# Designing a minibinder against a D-alanyl-D-alanine carboxypeptidase

The target is a D-alanyl-D-alanine carboxypeptidase from Bacillales.

Target sequence: MPSLSPHSSSGRQAEQNQTSHTISSKEKTPASSSKARPVSWNKPSGGSYPVIGKNEPLWIDVAIKKQKVYIKSGSRTLYTMQASTGLDSSPDTTTPTGTYYIQAERGKWFYSPKYKEGAKYWVSWKNHGEFLFHSVPMNQNKQVLPADAANLGKKDSHGCIHLTVPDAKWVYEHIPYNTKVVIHA

Starting binder sequence: MELDEAKAKFIAAYKEQAKEDGVEVEEVEINFEDPVIKEVAEKILKTDNDKEAKKFIREFMSGFFKRLLRR

In silico complex, binder last:
């Protein structure tokens, strides 16, 4: 299959002397296509972000089988994000299904010296910091870990929901406290 | 002023508890409209005792980061 990106974008075969890449808003990210393209950790995964109105009835729909996070307003989907949820290797690694609400705690950075992993733009949705939306994992110098970056769009975490860096930033900045989060298969 | 100090104490203790649980956090934001957190902040405001303030926060934060965030 030829590159789905606009012909000259996406990390492309013509990297010899071209640096311009346009991720066109006309190129839809298919909800069902999981392996057509690698997810770029440093870009909005669904194109241009929506403008959120005051009193928008926002909620977040996390579809584990699809590895997508939908930002919704009532029945409308405002934005579709690529995501990585928890691995199915054990009950302790899965992302728990259910209805949750964005909690009071968020921050711009965390780091665990034990696991040598951290992330940017974390937002708590369960157990006050245990289960988060956050960026793709990073090392202690805030550099993205290559293996986790390569896995964006596939299950990869131990329960948290990994997003591209800009997507995590957008959630951190625009999703209010107490926003409903529905997590399902 | 006094309430802002209680909020700052809450955030500082939150960071300290995270560190004790093996997680370093930066630029933490806490929404103090959460009713439970608001109640803890109000208790901190009344006590003026740093050890007692930490006790209130620890009781609220029981289990926070204790298993380390899931990653």
């Amino acid at each position: 299959m030829p590159s789905l990106s606009p012909h000259s974008s996406s990390g492309r075969q013509a990297e010899q002397n071209q640096t311009s890449h346009t991720i066109s808003s006309k190129e839809k990210t298919p909800a069902s296509s999981s392996k057509a393209r690698p997810v770029s950790w440093n870009k909005p995964s669904g194109g241009s972000y929506p403008v959120i109105g005051k009193n928008e009835p926002l909620w977040i729909d996390v579809a584990i089988k699809k590895q997508k996070v939908y930002i919704k307003s009532g029945s409308r989907t405002l934005y579709t994000m690529q995501a990585s949820t928890g691995l199915d290797s054990s009950p302790d690694t899965t992302t728990p299904t259910g209805t949750y609400y964005i909690q009071a705690e968020r921050g711009k950075w965390f780091y665990s010296p034990k696991y040598k992993e951290g992330a940017k733009y974390w937002v708590s949705w369960k157990n006050h910091g245990e289960f988060l939306f956050h960026s793709v994992p990073m090392n202690q110098n805030k550099q993205v870990l290559p293996a986790d970056a390569a896995n964006l769009g596939k299950k990869d975490s131990h329960g948290c929901i990994h997003l591209t860096v800009p997507d995590a930033k957008w959630v951190y900045e625009h999703i209010p406290y107490n926003t409903k989060v529905v997590i399902h298969a | 002023m006094e309430l802002d100090e209680a909020k700052a104490k809450f955030i500082a203790a939150y960071k300290e508890q995270a560190k004790e649980d093996g997680v370093e956090v930066e630029e933490v934001e806490i929404n103090f409209e959460d009713p439970v957190i608001k109640e803890v902040a109000e208790k901190i405001l009344k006590t003026d005792n740093d050890k007692e303030a930490k006790k209130f926060i620890r009781e609220f934060m029981s289990g926070f980061f204790k298993r380390l965030l899931r990653r």

Every structure and outcome here comes from computation rather than measurement.

## Step 1: G22D+V25W+E26V

Carrying G22D+V25W+E26V, the binder is predicted to attach less firmly. In its first strand, Glu26 makes backbone hydrogen bonds with target Lys108 and Trp109 and a salt bridge with Lys142. Val26 keeps none of these, and the binder shifts. Its new Asp22 pairs with target Lys114, while Trp25 only grazes the surface. Disturbed strand pairing plausibly outweighs the added salt bridge.

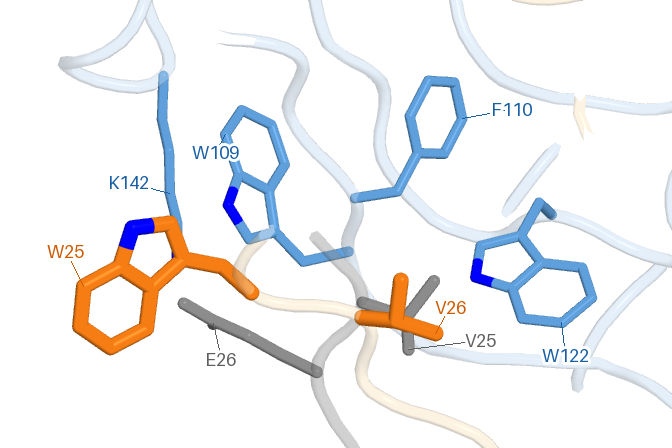
E26V and V25W near target Trp109, Phe110, Trp122 and Lys142, with old side chains gray, new ones orange and target residues blue. These views use one predicted model apiece and draw its polar contacts as dashes; only those that persist from model to model count as bonds in the text.

## Step 2: E29I+R70V+R71G

For the E29I+R70V+R71G variant, predicted binding is essentially unchanged, so the starting sequence remains the working design. Binder Ile29 keeps the backbone bond to target Arg106 but loses the hydrogen bond to Tyr172. In the binder's tail, Val70 gives up a salt bridge with target Glu130, and Gly71 disengages. These contacts may be dispensable, or new packing elsewhere may compensate.

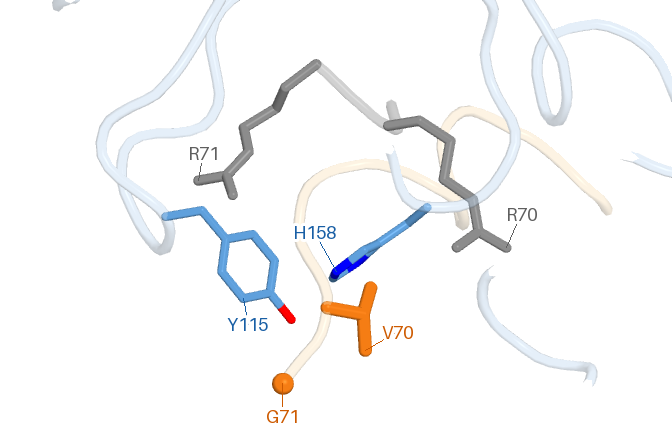
R70V and R71G near target Tyr115 and His158, with the old binder laid onto the new pose.

## Step 3: Y14F+E27K+R71V

The prediction for Y14F+E27K+R71V is a loss in affinity. In the binder's first helix, residue 14 moves from target Glu105 to Trp122, while Val71 keeps the tail's backbone bond to target His158. Binder Lys27 replaces a salt bridge to target Lys108 with a meeting of like charges, a plausible but unisolated cause.

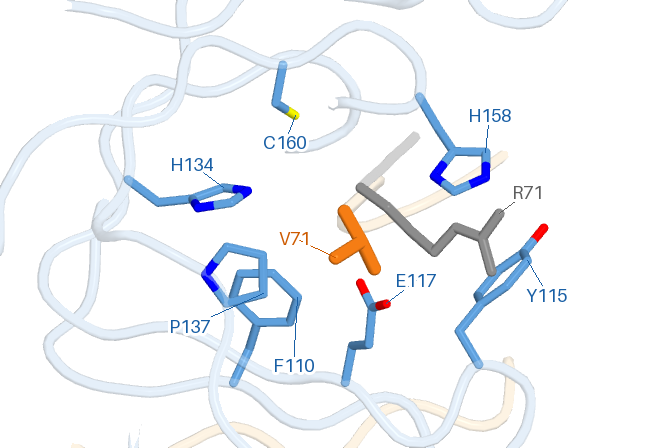
R71V among target Tyr115, Glu117 and His158.

## Step 4: Y14D+L68N

Compared with the working design, Y14D+L68N is computed to bind worse. Binder Tyr14 rests against target Glu105, whereas Asp14 finds no stable partner, perhaps because the two acids repel. In the tail, residue 68 leaves target Tyr115 for Glu130, and the whole binder shifts. Either mutation could be responsible.

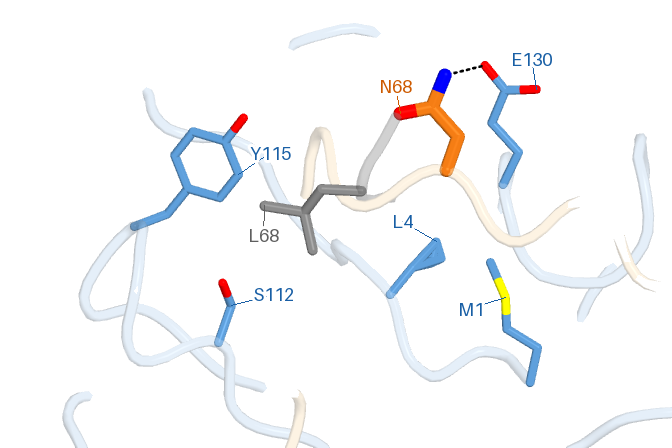
L68N near target Ser112, Tyr115 and Glu130.

## Step 5: E26K+I30A+D34E

With E26K+I30A+D34E, predicted binding heads sharply downward. Beforehand, binder Glu26 pairs with target Lys142, Ile30 lies against target Glu105, and Asp34 hydrogen-bonds to target Tyr177. The variant cannot be placed reliably, so its contacts are unknown. Reversing a charge, trimming a hydrophobic side chain and lengthening an acid may disturb all three sites.

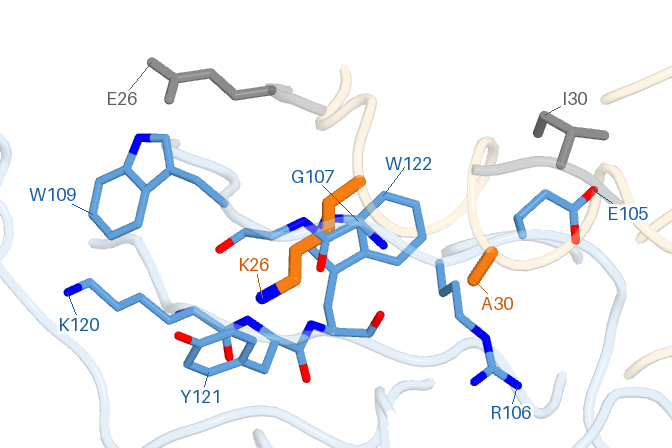
E26K and I30A near target Glu105, Lys108 and Trp109, with the variant laid onto the earlier design's pose.

## Step 6: Y14F+E24W

On introducing Y14F+E24W, modelled binding goes up. Binder Phe14 leans on target Glu105 as tyrosine did. In the first strand, Trp24 keeps the backbone bond to target Tyr111 and adds packing against Tyr111 and Pro113, rings well suited to an indole. Binder Ile37, Phe60 and Phe65 also gain contacts, although Arg70 loses hydrogen bonds. Neither mutation can take sole credit, and both enter the working design.

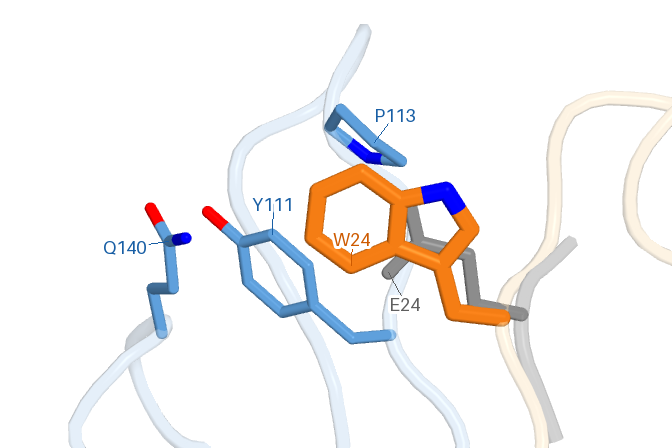
E24W beside target Tyr111, Pro113 and Gln140.

## Step 7: F14K+E26D

Carrying F14K+E26D, the binder is expected to hold far less firmly. Its Lys14 gains a salt bridge with target Glu105, but binder Ile30 and Phe60 lose their packing there. Binder Asp26 retains its charge yet loses the salt bridge to target Lys142 and the backbone bond to Lys108. Aspartate may simply be too short.

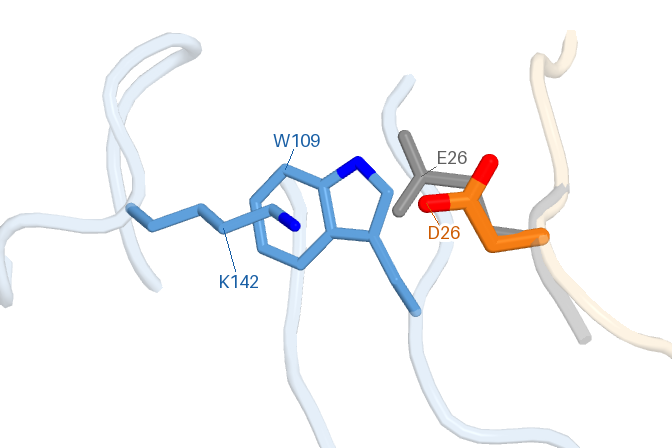
E26D with target Trp109 and Lys142.

## Step 8: E27L+F60K+K66E

For E27L+F60K+K66E, predicted binding deteriorates greatly. Binder Leu27 still touches target Lys108 but cannot pair with its charge. In the third helix, Phe60 covers target Glu105 and His128, whereas Lys60 merely brushes His128. Binder Glu66 loses contact with target Glu130. Losing the aromatic ring may matter, but its share is unresolved.

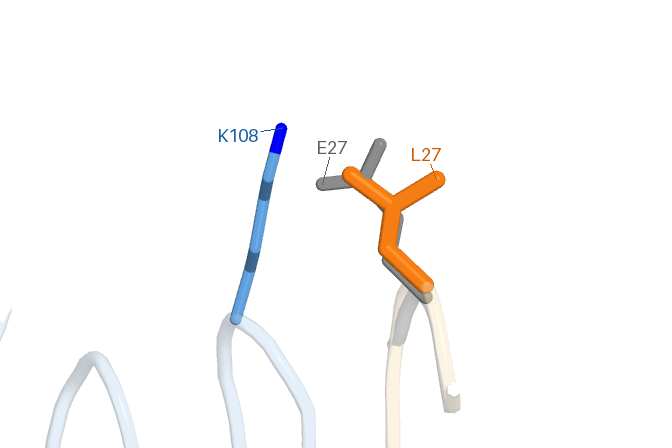
E27L beside target Lys108.

## Step 9: W24E+K66S+L68A

The forecast for W24E+K66S+L68A is a gain in affinity. Restoring binder Glu24 sacrifices the tryptophan's packing but preserves the backbone bond to target Tyr111. In the tail, Ser66 only skims target Glu130, where lysine had packed, and Ala68 keeps leucine's contact with target Phe110.

Meanwhile, binder Phe64 gains contacts with target Glu105, Trp122 and His128. Smaller neighbours may let it settle, though no mutation is tested alone. All three are carried forward.

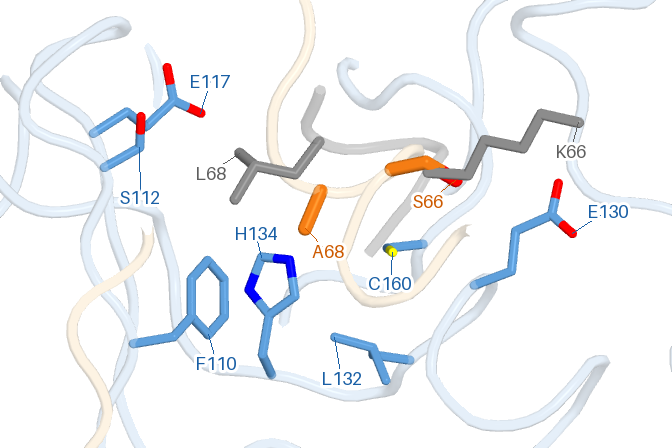
L68A and K66S near target Phe110, Glu130 and Leu132.

## Step 10: V23H+E24D

Set against the working design, V23H+E24D has about equivalent predicted binding and is not kept. Binder loop residue 23 makes only glancing contact as valine or histidine. Asp24 preserves the bond to target Tyr111, presumably because that bond uses the backbone rather than the side chain.

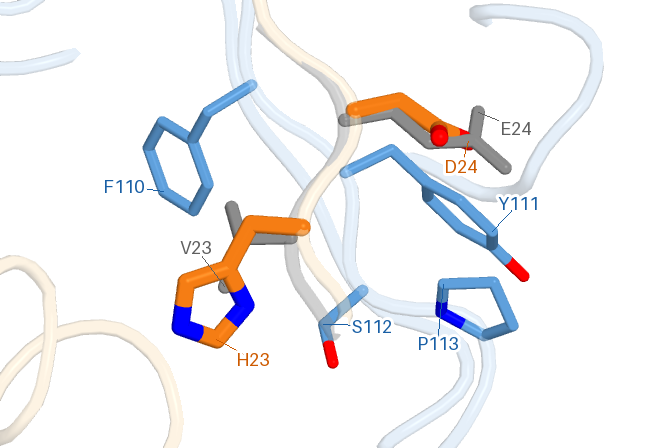
E24D and V23H along target Phe110, Tyr111, Ser112 and Pro113.

## Step 11: M61H+R71Q

For M61H+R71Q, the computed direction of binding is downward. His61 gives the binder's third helix a new contact with target His128, while terminal residue 71 stays marginal. However, binder Phe60 and Phe64 both leave target Glu105, and Phe64 also leaves Trp122. Disrupted aromatic packing may outweigh the contacts gained.

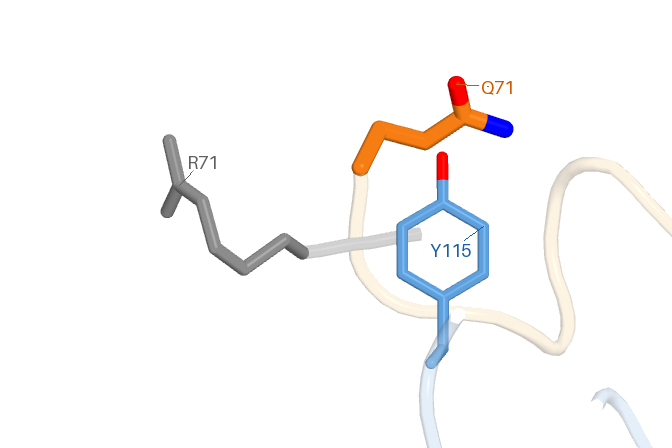
R71Q beside target Tyr115.

## Step 12: E26F+V28D

With E26F+V28D, predicted binding drops steeply. Binder Phe26 keeps both backbone bonds and the packing against target Trp109, but loses the salt bridge to Lys142. In the second strand, Asp28 puts a charge near target Trp109 and Trp122 without forming a salt bridge. Both changes could be costly, suggesting that backbone pairing alone is insufficient.

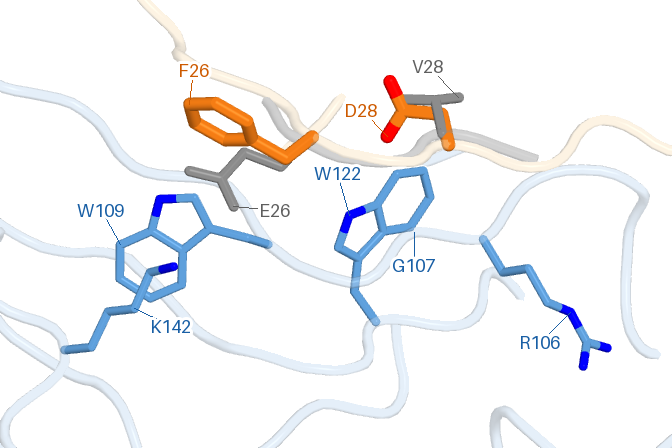
E26F and V28D near target Arg106, Trp109, Trp122 and Lys142.

## Step 13: A41V+R67K

Bearing A41V+R67K, the binder is predicted to attach less firmly. Residue 41, in its second helix, has no lasting target contact either way. Binder Arg67 hydrogen-bonds to the backbones of target Asp92 and His158 and forms a salt bridge with Glu130. Of these bonds, Lys67 keeps only the first, probably because one amine cannot span as many partners as a guanidinium group. An indirect effect of Val41 remains possible.

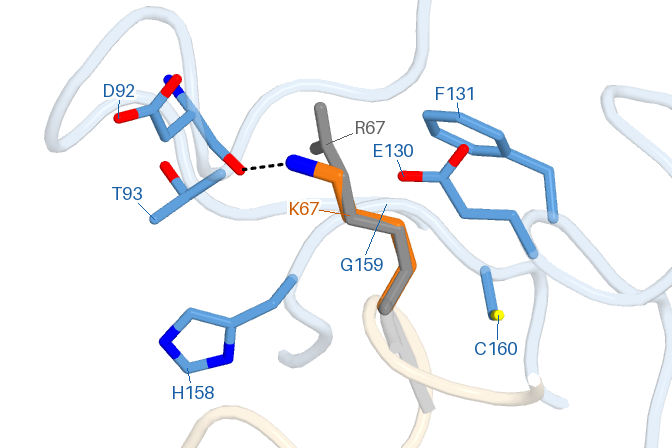
R67K among target Asp92, Glu130, Phe131 and His158.

## Step 14: E27G+V28L

For E27G+V28L, modelled binding persists roughly unchanged, and the working design stands. Binder Gly27 trades the salt bridge with target Lys108 for hydrogen bonds from its backbone to Lys108 and Tyr172. Binder Leu28 rests on target Trp122, which valine scarcely reached. These gains may offset the lost charge pair.

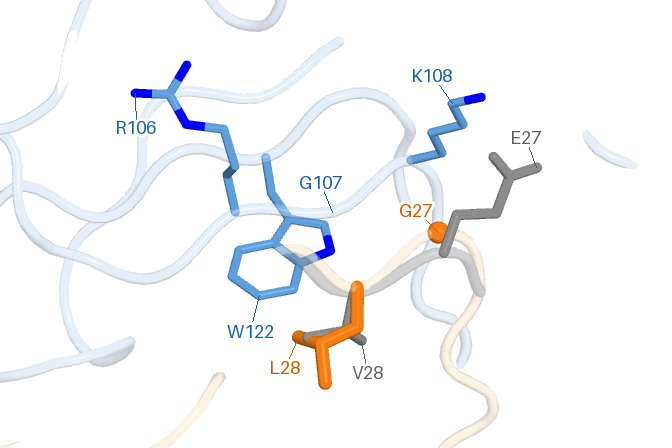
E27G and V28L near target Arg106, Gly107, Lys108 and Trp122.

## Step 15: L69M+R71A

The expectation for L69M+R71A is a large loss in affinity. Binder Leu69 nestles among target Phe110, Ser112, Tyr115 and Glu117; Met69 retains only Ser112 and Tyr115. Binder Ala71 picks up target Glu117, but Phe64 loses target Trp122. Since Arg71 was hardly engaged, losing leucine's branched shape seems the likelier cause.

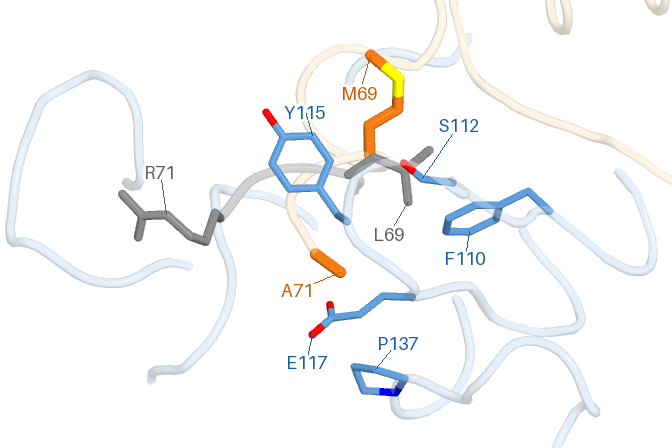
L69M and R71A near target Phe110, Ser112, Tyr115 and Glu117.

## The final design

The best design comes from step 9 and differs from the start by Y14F+K66S+L68A. It is predicted to bind far better than the starting design, with a confidently modelled interface.

Final sequence: MELDEAKAKFIAAFKEQAKEDGVEVEEVEINFEDPVIKEVAEKILKTDNDKEAKKFIREFMSGFFSRALRR

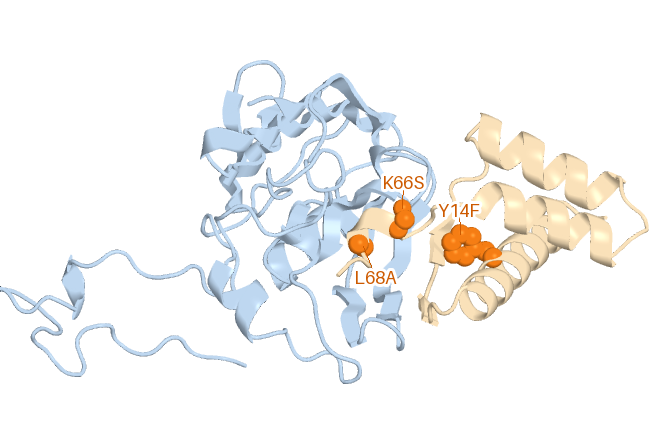
The final complex, with the target pale blue, the binder pale orange and side chains that differ from the start as orange spheres.

## What this target wants

The predictions favor a binder whose backbone, at positions 24, 26, 29 and 31, pairs with the target stretch from Ala104 to Tyr111. Side-chain preferences are inferred, since mutations always come in groups. Binder position 26 appears to need glutamate to reach target Lys142, whereas 24 tolerates variety. Binder Ile30 supplies hydrophobic packing against target Glu105, and Asp34 a hydrogen bond to target Tyr177.

Toward the binder's C terminus, they favor aromatic rings at 60, 64 and 65, against target Glu105, Phe110, Trp122 and His128. Small residues at binder positions 66 and 68 flank an arginine at 67 that links target Asp92, Glu130 and His158, and leucine at 69 fits beside target Phe110 and Tyr115.

They disfavor variants that put a charge at binder position 14, 28 or 60, place lysine at 27, or replace Glu26, Arg67 or Leu69.